A phenylalanine on a helix, close to a tryptophan and a loop valine, marks the site considered here, a hydrophobic patch bordered by aspartates on a bacterial ASCH domain-containing protein. The binder is a nanobody, numbered sequentially rather than by an antibody scheme. Nothing here is measured: all structures and binding effects are computational predictions.

Target sequence: MIALSIRQPWAWLILNAGKDIENRDWKTPYRGPCLIHASKSATKQDYQDAIDFINCRLDHPIIEVPPIDQFDRGGIVGMVDIVGCTDTSDSPWFVGDYGFVLRNPKPLPFTPYKGRLGFFNVPEIKP

Starting nanobody: DVQLVESGGGLVQPGGSLRLSCAASESIIRRKAMAWYRQGPGEQRELVAVIRKIGITDYADSVKGRFTISRDNAKNMVYLLMSNLRPEDTAVYYCNRIFKRPWGQGTQVTVSS

This is the structural model for those sequences.
């Protein structure tokens, strides 16, 4: 199955907090199921950037993000459907050049897996 | 690479105003979400204001109603208009595309009697 690597806490926000856009500097024609791989790397600054961004939005629910040391990292954490790719959106989650439009987030049991840049194949997990 | 240069900082009294500027070397600003950040003495850098690609603006609670982010796409400029300044606004202010590295040198704002 196709996977995409996403840093925490952004992967957690997709699966648990209704984040419906994945921001990228590149576009994709891919539509269909996509595994969410939580990147191995995480920094205190990346975590704080996400917290500041959530708190800075004009229209946001209260989101209780887990502490930085409680995220699964370096493996598969869930899946979504990629249903679109847009260069414009009203979503408060959209800040990139392109946004992959996400639907149907589903948490999965954590499976350690080496991530790669861009889309990559995880043949051990079938559609 | 696009270079971003901050300017317009200075010393100002409490209650005063300043306008910060961020100049880009290329016409990248009009198609990106842009942000101002600040870092006070001994503090971590914090997000202050965002202007999204479609022009919607967002602000940290500490500056809402006092700061206004804007941009001029024709001039490749992003601005931060700061009003009713307080001593706690003292910081180095940085402009960047949101969540991007590296940081420029920033511009110092000092609010003091």
């Amino acid at each position: 199955m196709i996977a995409l690597s996403i840093r925490q806490p952004w992967a957690w926000l997709i699966l648990n907090a209704g984040k419906d856009i994945e921001n990228r500097d590149w576009k994709t024609p891919y539509r269909g199921p996509c595994l969410i791989h939580a990147s191995k790397s995480a920094t205190k600054q990346d975590y704080q950037d996400a917290i500041d961004f959530i708190n800075c939005r004009l229209d946001h629910p209260i989101i209780e993000v887990p502490p930085i040391d409680q995220f699964d990292r370096g493996g598969i954490v869930g899946m979504v459907d990629i249903v679109g790719c847009t260069d414009t959106s009203d979503s408060p989650w959209f800040v990139g050049d392109y946004g992959f439009v996400l639907r149907n987030p589903k948490p999965l049991p954590f499976t350690p897996y080496k991530g790669r840049l861009g889309f990559f194949n995880v043949p051990e997990i079938k559609p | 690479d696009v270079q971003l240069v901050e300017s317009g900082g200075g010393l100002v009294q409490p209650g005063g105003s300043l306008r910060l500027s961020c100049a880009a070397s290329e016409s990248i600003i009009r198609r990106k979400a842009m942000a101002w950040y600040r870092q006070g003495p001994g503090e971590q850098r914090e997000l202050v204001a965002v202007i999204r690609k479609i022009g919607i603006t967002d602000y940290a609670d500490s500056v809402k109603g006092r700061f206004t982010i804007s941009r001029d796409n024709a001039k490749n400029m992003v601005y931060l208009l700061m009003s009713n300044l307080r001593p706690e606004d003292t910081a180095v202010y940085y402009c960047n595309r949101i969540f991007k590295r590296p940081w420029g040198q920033g511009t110092q704002v000092t609010v003091s009697s």

Initially, the binder's CDR3 covers the target's F53, W10 and V95, while CDR1 and CDR2 reach the surrounding loops. Each variant is made from the working design, the best so far, and compared with it. Edits always name binder residues.

D58W replaces a CDR2 aspartate that lies against target R57 and hydrogen-bonds to the backbone of target L58. Predicted binding worsens sharply, and the variant has no reliable pose. A bulky indole probably cannot stand in for a small hydrogen-bond acceptor here.

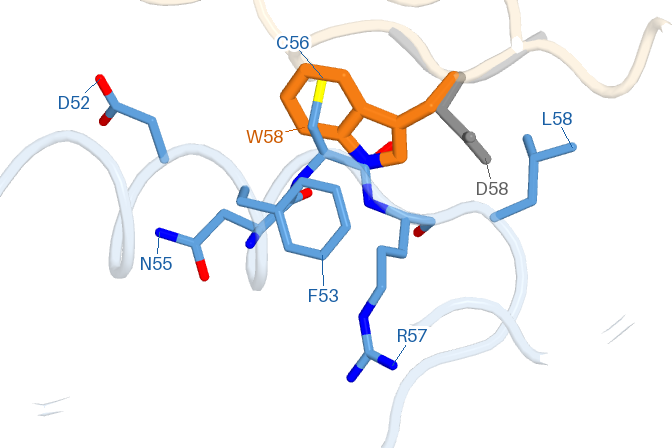
D58W, laid onto the earlier pose, near target C56, R57 and L58, with the old side chain gray, the new one orange and target residues blue. Each close-up shows one of several predicted models, with close polar atoms joined by dashes; the text counts only contacts that most of the models share.

T57R+D58S changes the same aspartate and its neighbor, a threonine without lasting target contact. Computed binding strength seems lower than for the working design. The new arginine finds no partner, and the serine touches only target C56. Losing the aspartate's contacts is a plausible cause, though the edits are not separated.

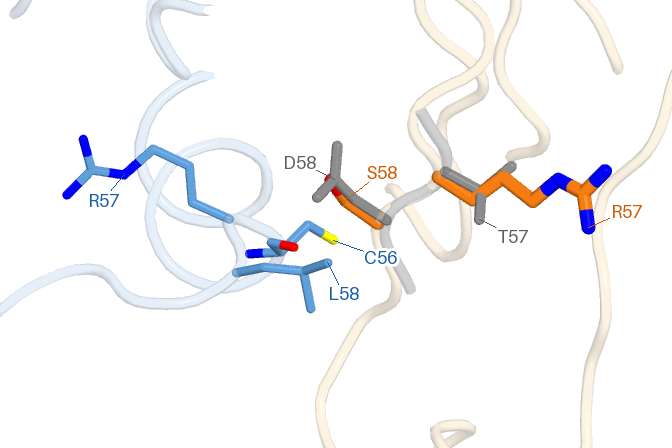
T57R+D58S beside target C56, R57 and L58.

R52F+T57Y puts two aromatics into CDR2, where binder R52 hydrogen-bonds to the backbone of target S91. With both installed, the nanobody is predicted to be a far inferior binder. Its placement becomes uncertain. Phenylalanine cannot donate that hydrogen bond, but the tyrosine may also contribute.

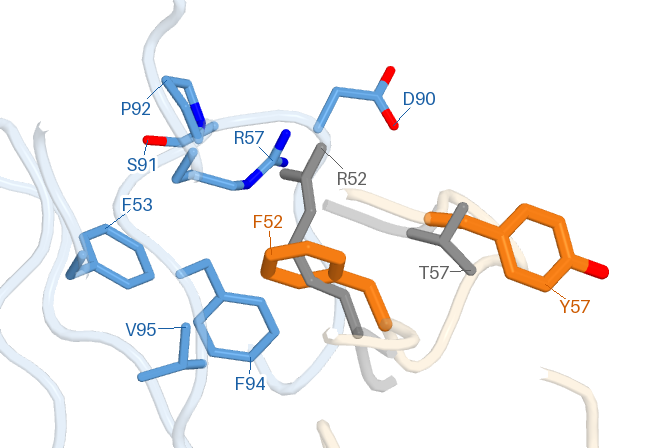
R52F+T57Y with target F53, R57, S91 and P92.

T57R+F99T pairs the CDR2 arginine with replacement of binder F99, whose ring contacts target W10, D49, F53 and V95. Carrying these edits, the binder forms a much weaker modelled interaction, with no dependable pose. Threonine is probably too small and polar for this patch, although its effect is not isolated.

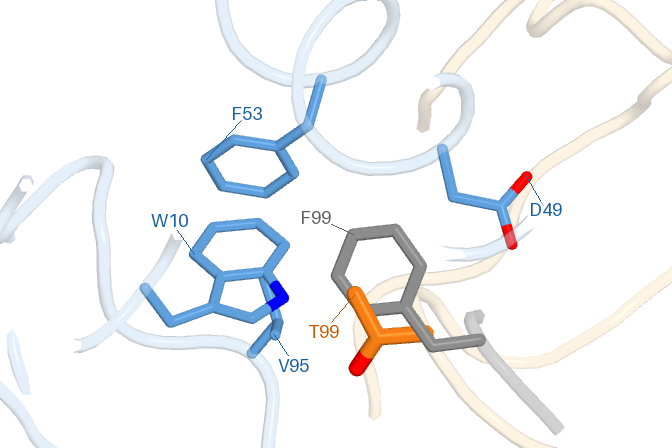
F99T with target W10, D49, F53 and V95.

K32L+R101T removes the salt bridges from CDR1 K32 to target D97 and from CDR3 R101 to target D49. On this prediction, the pair would make binding much weaker. No convincing complex emerges. The acidic rim likely needs positive partners, but either edit could dominate.

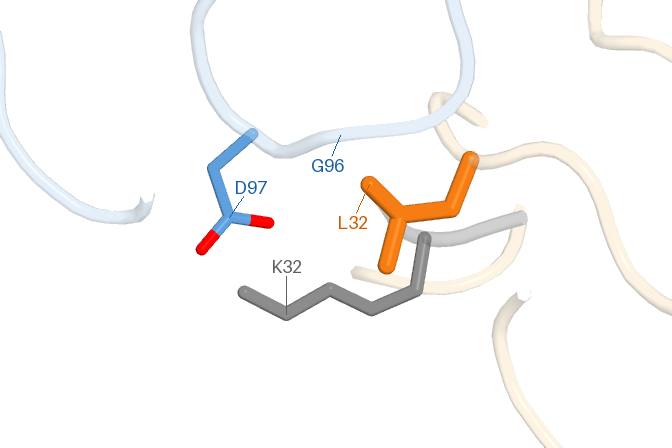
K32L next to target G96 and D97.

I98F enlarges a CDR3 isoleucine resting on target F53 and V95. The predicted consequence is that binding worsens greatly. The model no longer settles on a pose, suggesting that there is too little room for a rigid ring.

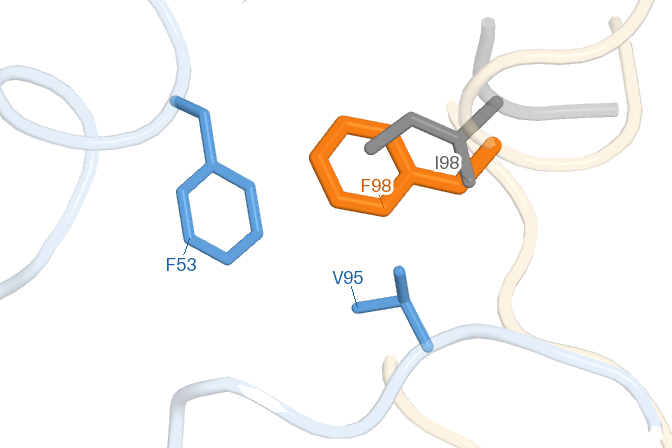
I98F against target F53 and V95.

I56S changes a CDR2 isoleucine with no persistent target contact. Predicted binding strength is higher than for the working design, and the edit is carried forward. The serine makes no steady contact either, but binder R52 moves its hydrogen bond from the backbone of target S91 to that of P92 and leans on the proline. The benefit may be indirect, through the seating of the loop.

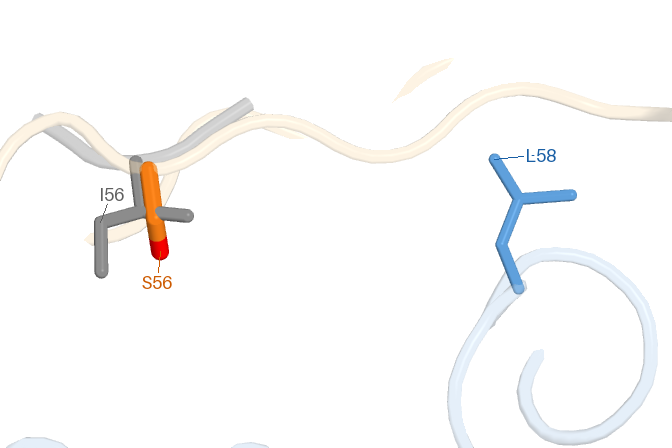
I56S near target L58.

K32Y replaces the lysine that forms a salt bridge with target D97. With tyrosine installed, the binder is expected to prove markedly inferior, and it cannot be placed with confidence. This single edit suggests that the position needs positive charge, a flexible side chain, or both.

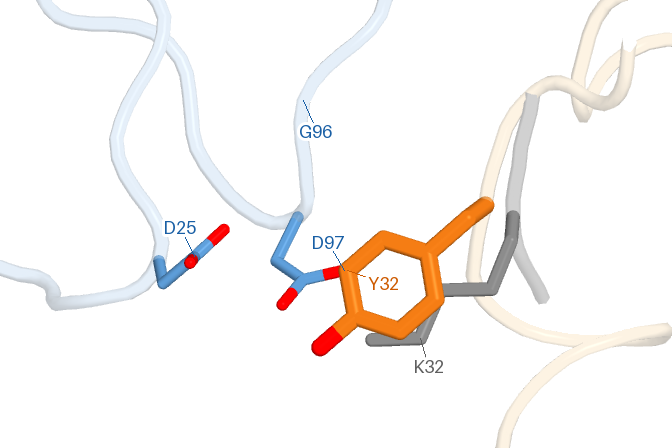
K32Y, laid onto the earlier pose, with target D25, G96 and D97.

R30S+I98V removes a CDR1 arginine that has no regular partner and shortens the isoleucine lying on target F53 and V95. Carrying both, the binder forms a stronger computed interaction and becomes the working design. The serine stays free, and the valine keeps target V95 but loses F53 in this model. Binder R97 gains a salt bridge to target D97, while binder K32 retains its own but loses close packing. A smaller residue 98 may ease the fit, though neither edit can take sole credit.

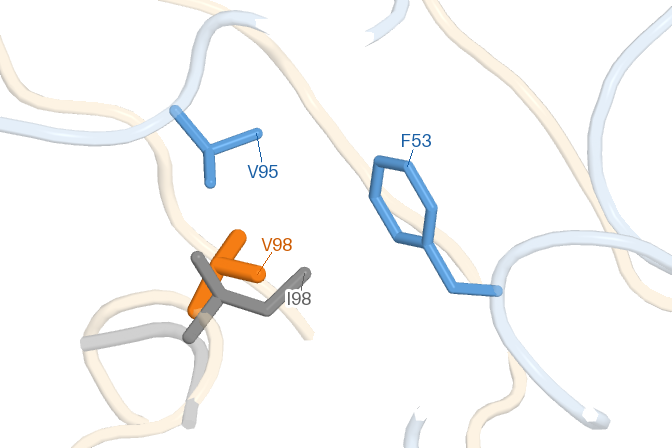
I98V with target F53 and V95.

A33S adds a hydroxyl to the CDR1 alanine that touches target V95. On this prediction, it would make binding weaker. The serine still touches that valine, so the contacts do not explain the result, but placing a polar group against a nonpolar one may be costly.

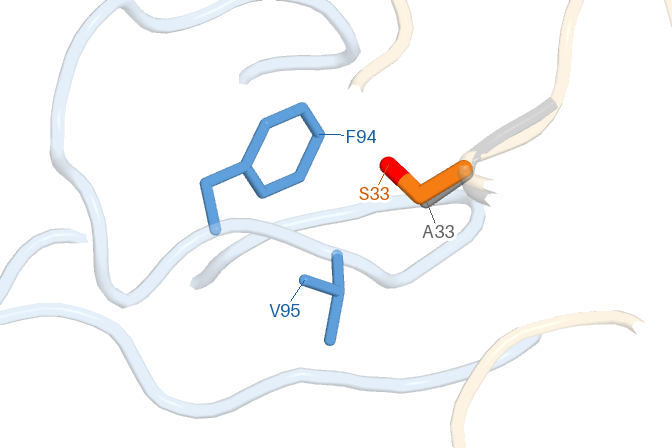
A33S beside target F94 and V95.

K32R exchanges the lysine paired with target D97 for arginine. Predicted binding improves, and the edit joins the working design. The arginine forms a salt bridge with target D25 while lying along G96 and D97. Binder A33 gains a backbone-to-backbone hydrogen bond with target V95, and framework R45 meets target Q45. In exchange, binder K53 loses target F94 and D97, and binder R97 loses its salt bridge. Arginine's longer reach probably helps it span this acidic rim while keeping the charge that leucine and tyrosine lack.

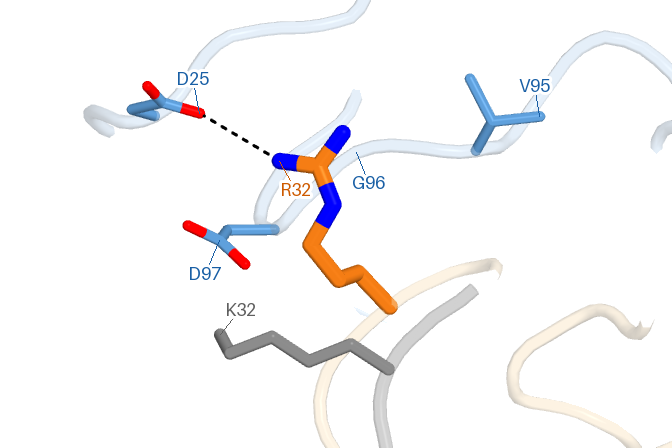
K32R among target D25, V95, G96 and D97.

A33S+I54T alters the alanine now hydrogen-bonded to target V95 and a CDR2 isoleucine resting on target D90. Modelled binding strength seems far lower than for the working design. The serine touches V95 without the backbone bond, and the threonine only grazes target T88, S89 and D90. Binder R32 gains a salt bridge to target D97, but binder R45 and V50 lose target Q45 and F53, respectively. Both edits may loosen nonpolar packing.

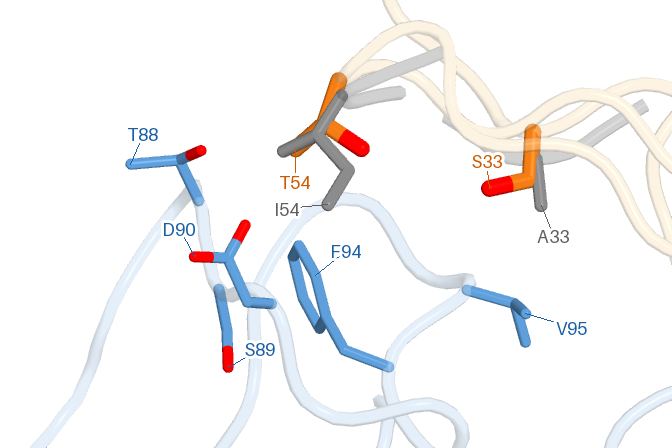
A33S+I54T with target T88, S89, D90, F94 and V95.

F99V shrinks the ring that spans target W10, D49, F53 and V95. With valine installed, the nanobody is predicted to be an inferior binder. The valine keeps target W10 and D49 but reaches neither F53 nor V95, and binder V50 also loses target F53. An added salt bridge from binder R32 to target D97 apparently cannot offset the reduced coverage.

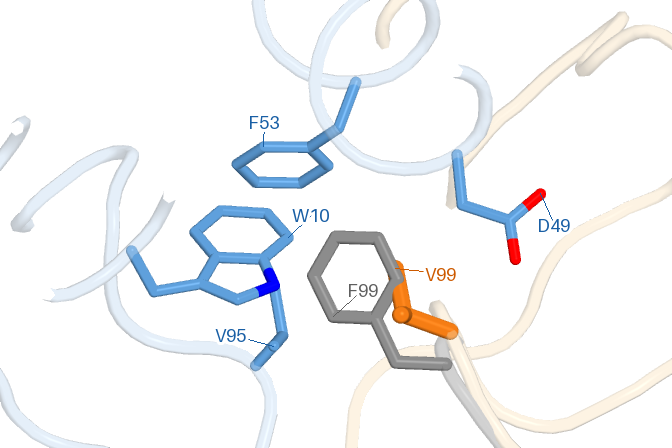
F99V with target W10, D49, F53 and V95.

A33S alone revisits the alanine on target V95, now beside binder R32. Carrying it, the binder forms a much weaker predicted interaction. The serine preserves both the contact and the backbone bond, and binder R32 pairs with target D97, yet binder R45 and V50 again lose their partners. The hydroxyl may shift the binder enough to disturb distant packing.

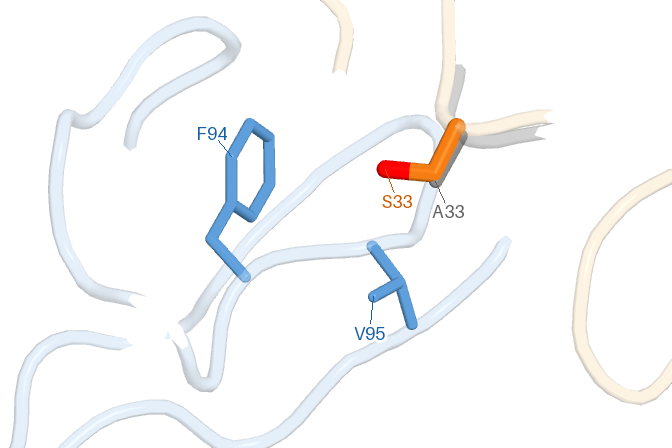
A33S against target F94 and V95.

I54T+F99L changes the isoleucine on target D90 and the phenylalanine over the hydrophobic patch. On this prediction, the pair would make binding weaker. The threonine merely brushes its target loop. Leucine, like valine, holds target W10 and D49 but misses F53 and V95, and binder V50 loses target F53 too. New salt bridges from binder R31 and R32 to target D97 do not appear to compensate for the lost packing.

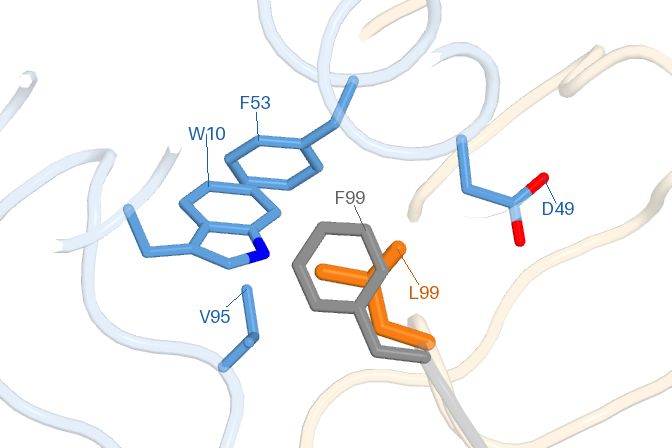
F99L with target W10, D49, F53 and V95.

A33S+D58S changes the alanine on target V95 and the aspartate that now contacts target C56, R57 and the L58 backbone. Computed binding worsens substantially. Binder S33 keeps its contacts, but binder S58 only skims target C56. Binder R52 loses its hydrogen bond to target P92, and the shifts at binder R32, R45 and V50 recur. Since A33S alone is predicted to cost heavily, the share due to D58S is unclear.

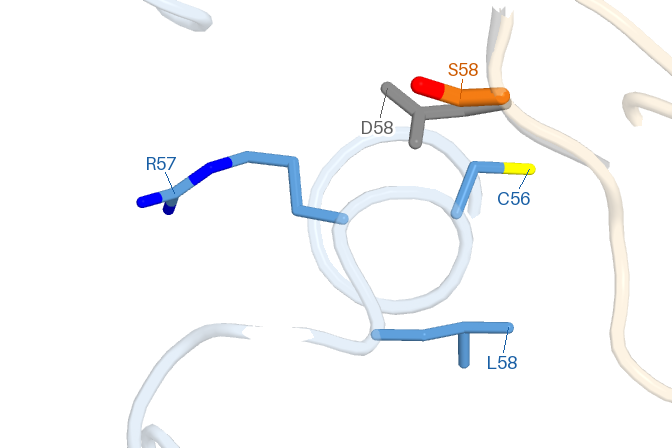
D58S beside target C56, R57 and L58.

The best design overall carries R30S+K32R+I56S+I98V. It is predicted to bind far better than the starting nanobody, with a confidently modelled interface.

Final sequence: DVQLVESGGGLVQPGGSLRLSCAASESIISRRAMAWYRQGPGEQRELVAVIRKIGSTDYADSVKGRFTISRDNAKNMVYLLMSNLRPEDTAVYYCNRVFKRPWGQGTQVTVSS

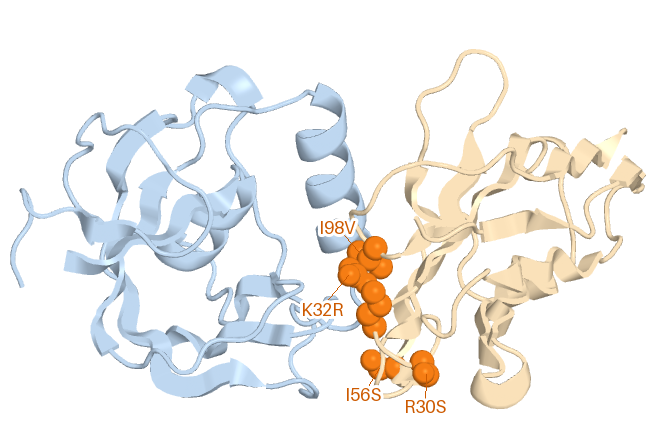
The final complex, with the target pale blue, the binder pale orange and side chains that differ from the start as orange spheres.

The predictions favor a closely fitted hydrophobic center. Binder position 99 does best with phenylalanine, covering target W10, F53 and V95. Position 98 suits a compact aliphatic residue, and its valine reaches both target F53 and V95 in the final model. Position 33 favors alanine against target V95. Binder L47 and V50, never varied, complete the cover of target F53.

Around this center, the models favor positive charge facing the aspartates: binder R32 and the unvaried K100 toward target D25, and binder R101 toward target D46 in the final complex. In CDR2, they favor keeping R52 and D58 for hydrogen bonds to the target backbone, I54 against target D90, and serine at 56, although R52 and I54 are changed only alongside other edits.

The predictions disfavor aromatics at binder positions 32, 58 and 98, a hydroxyl at 33, and smaller side chains at 99. In these variants, extra salt bridges at the rim do not make up for packing lost at the center.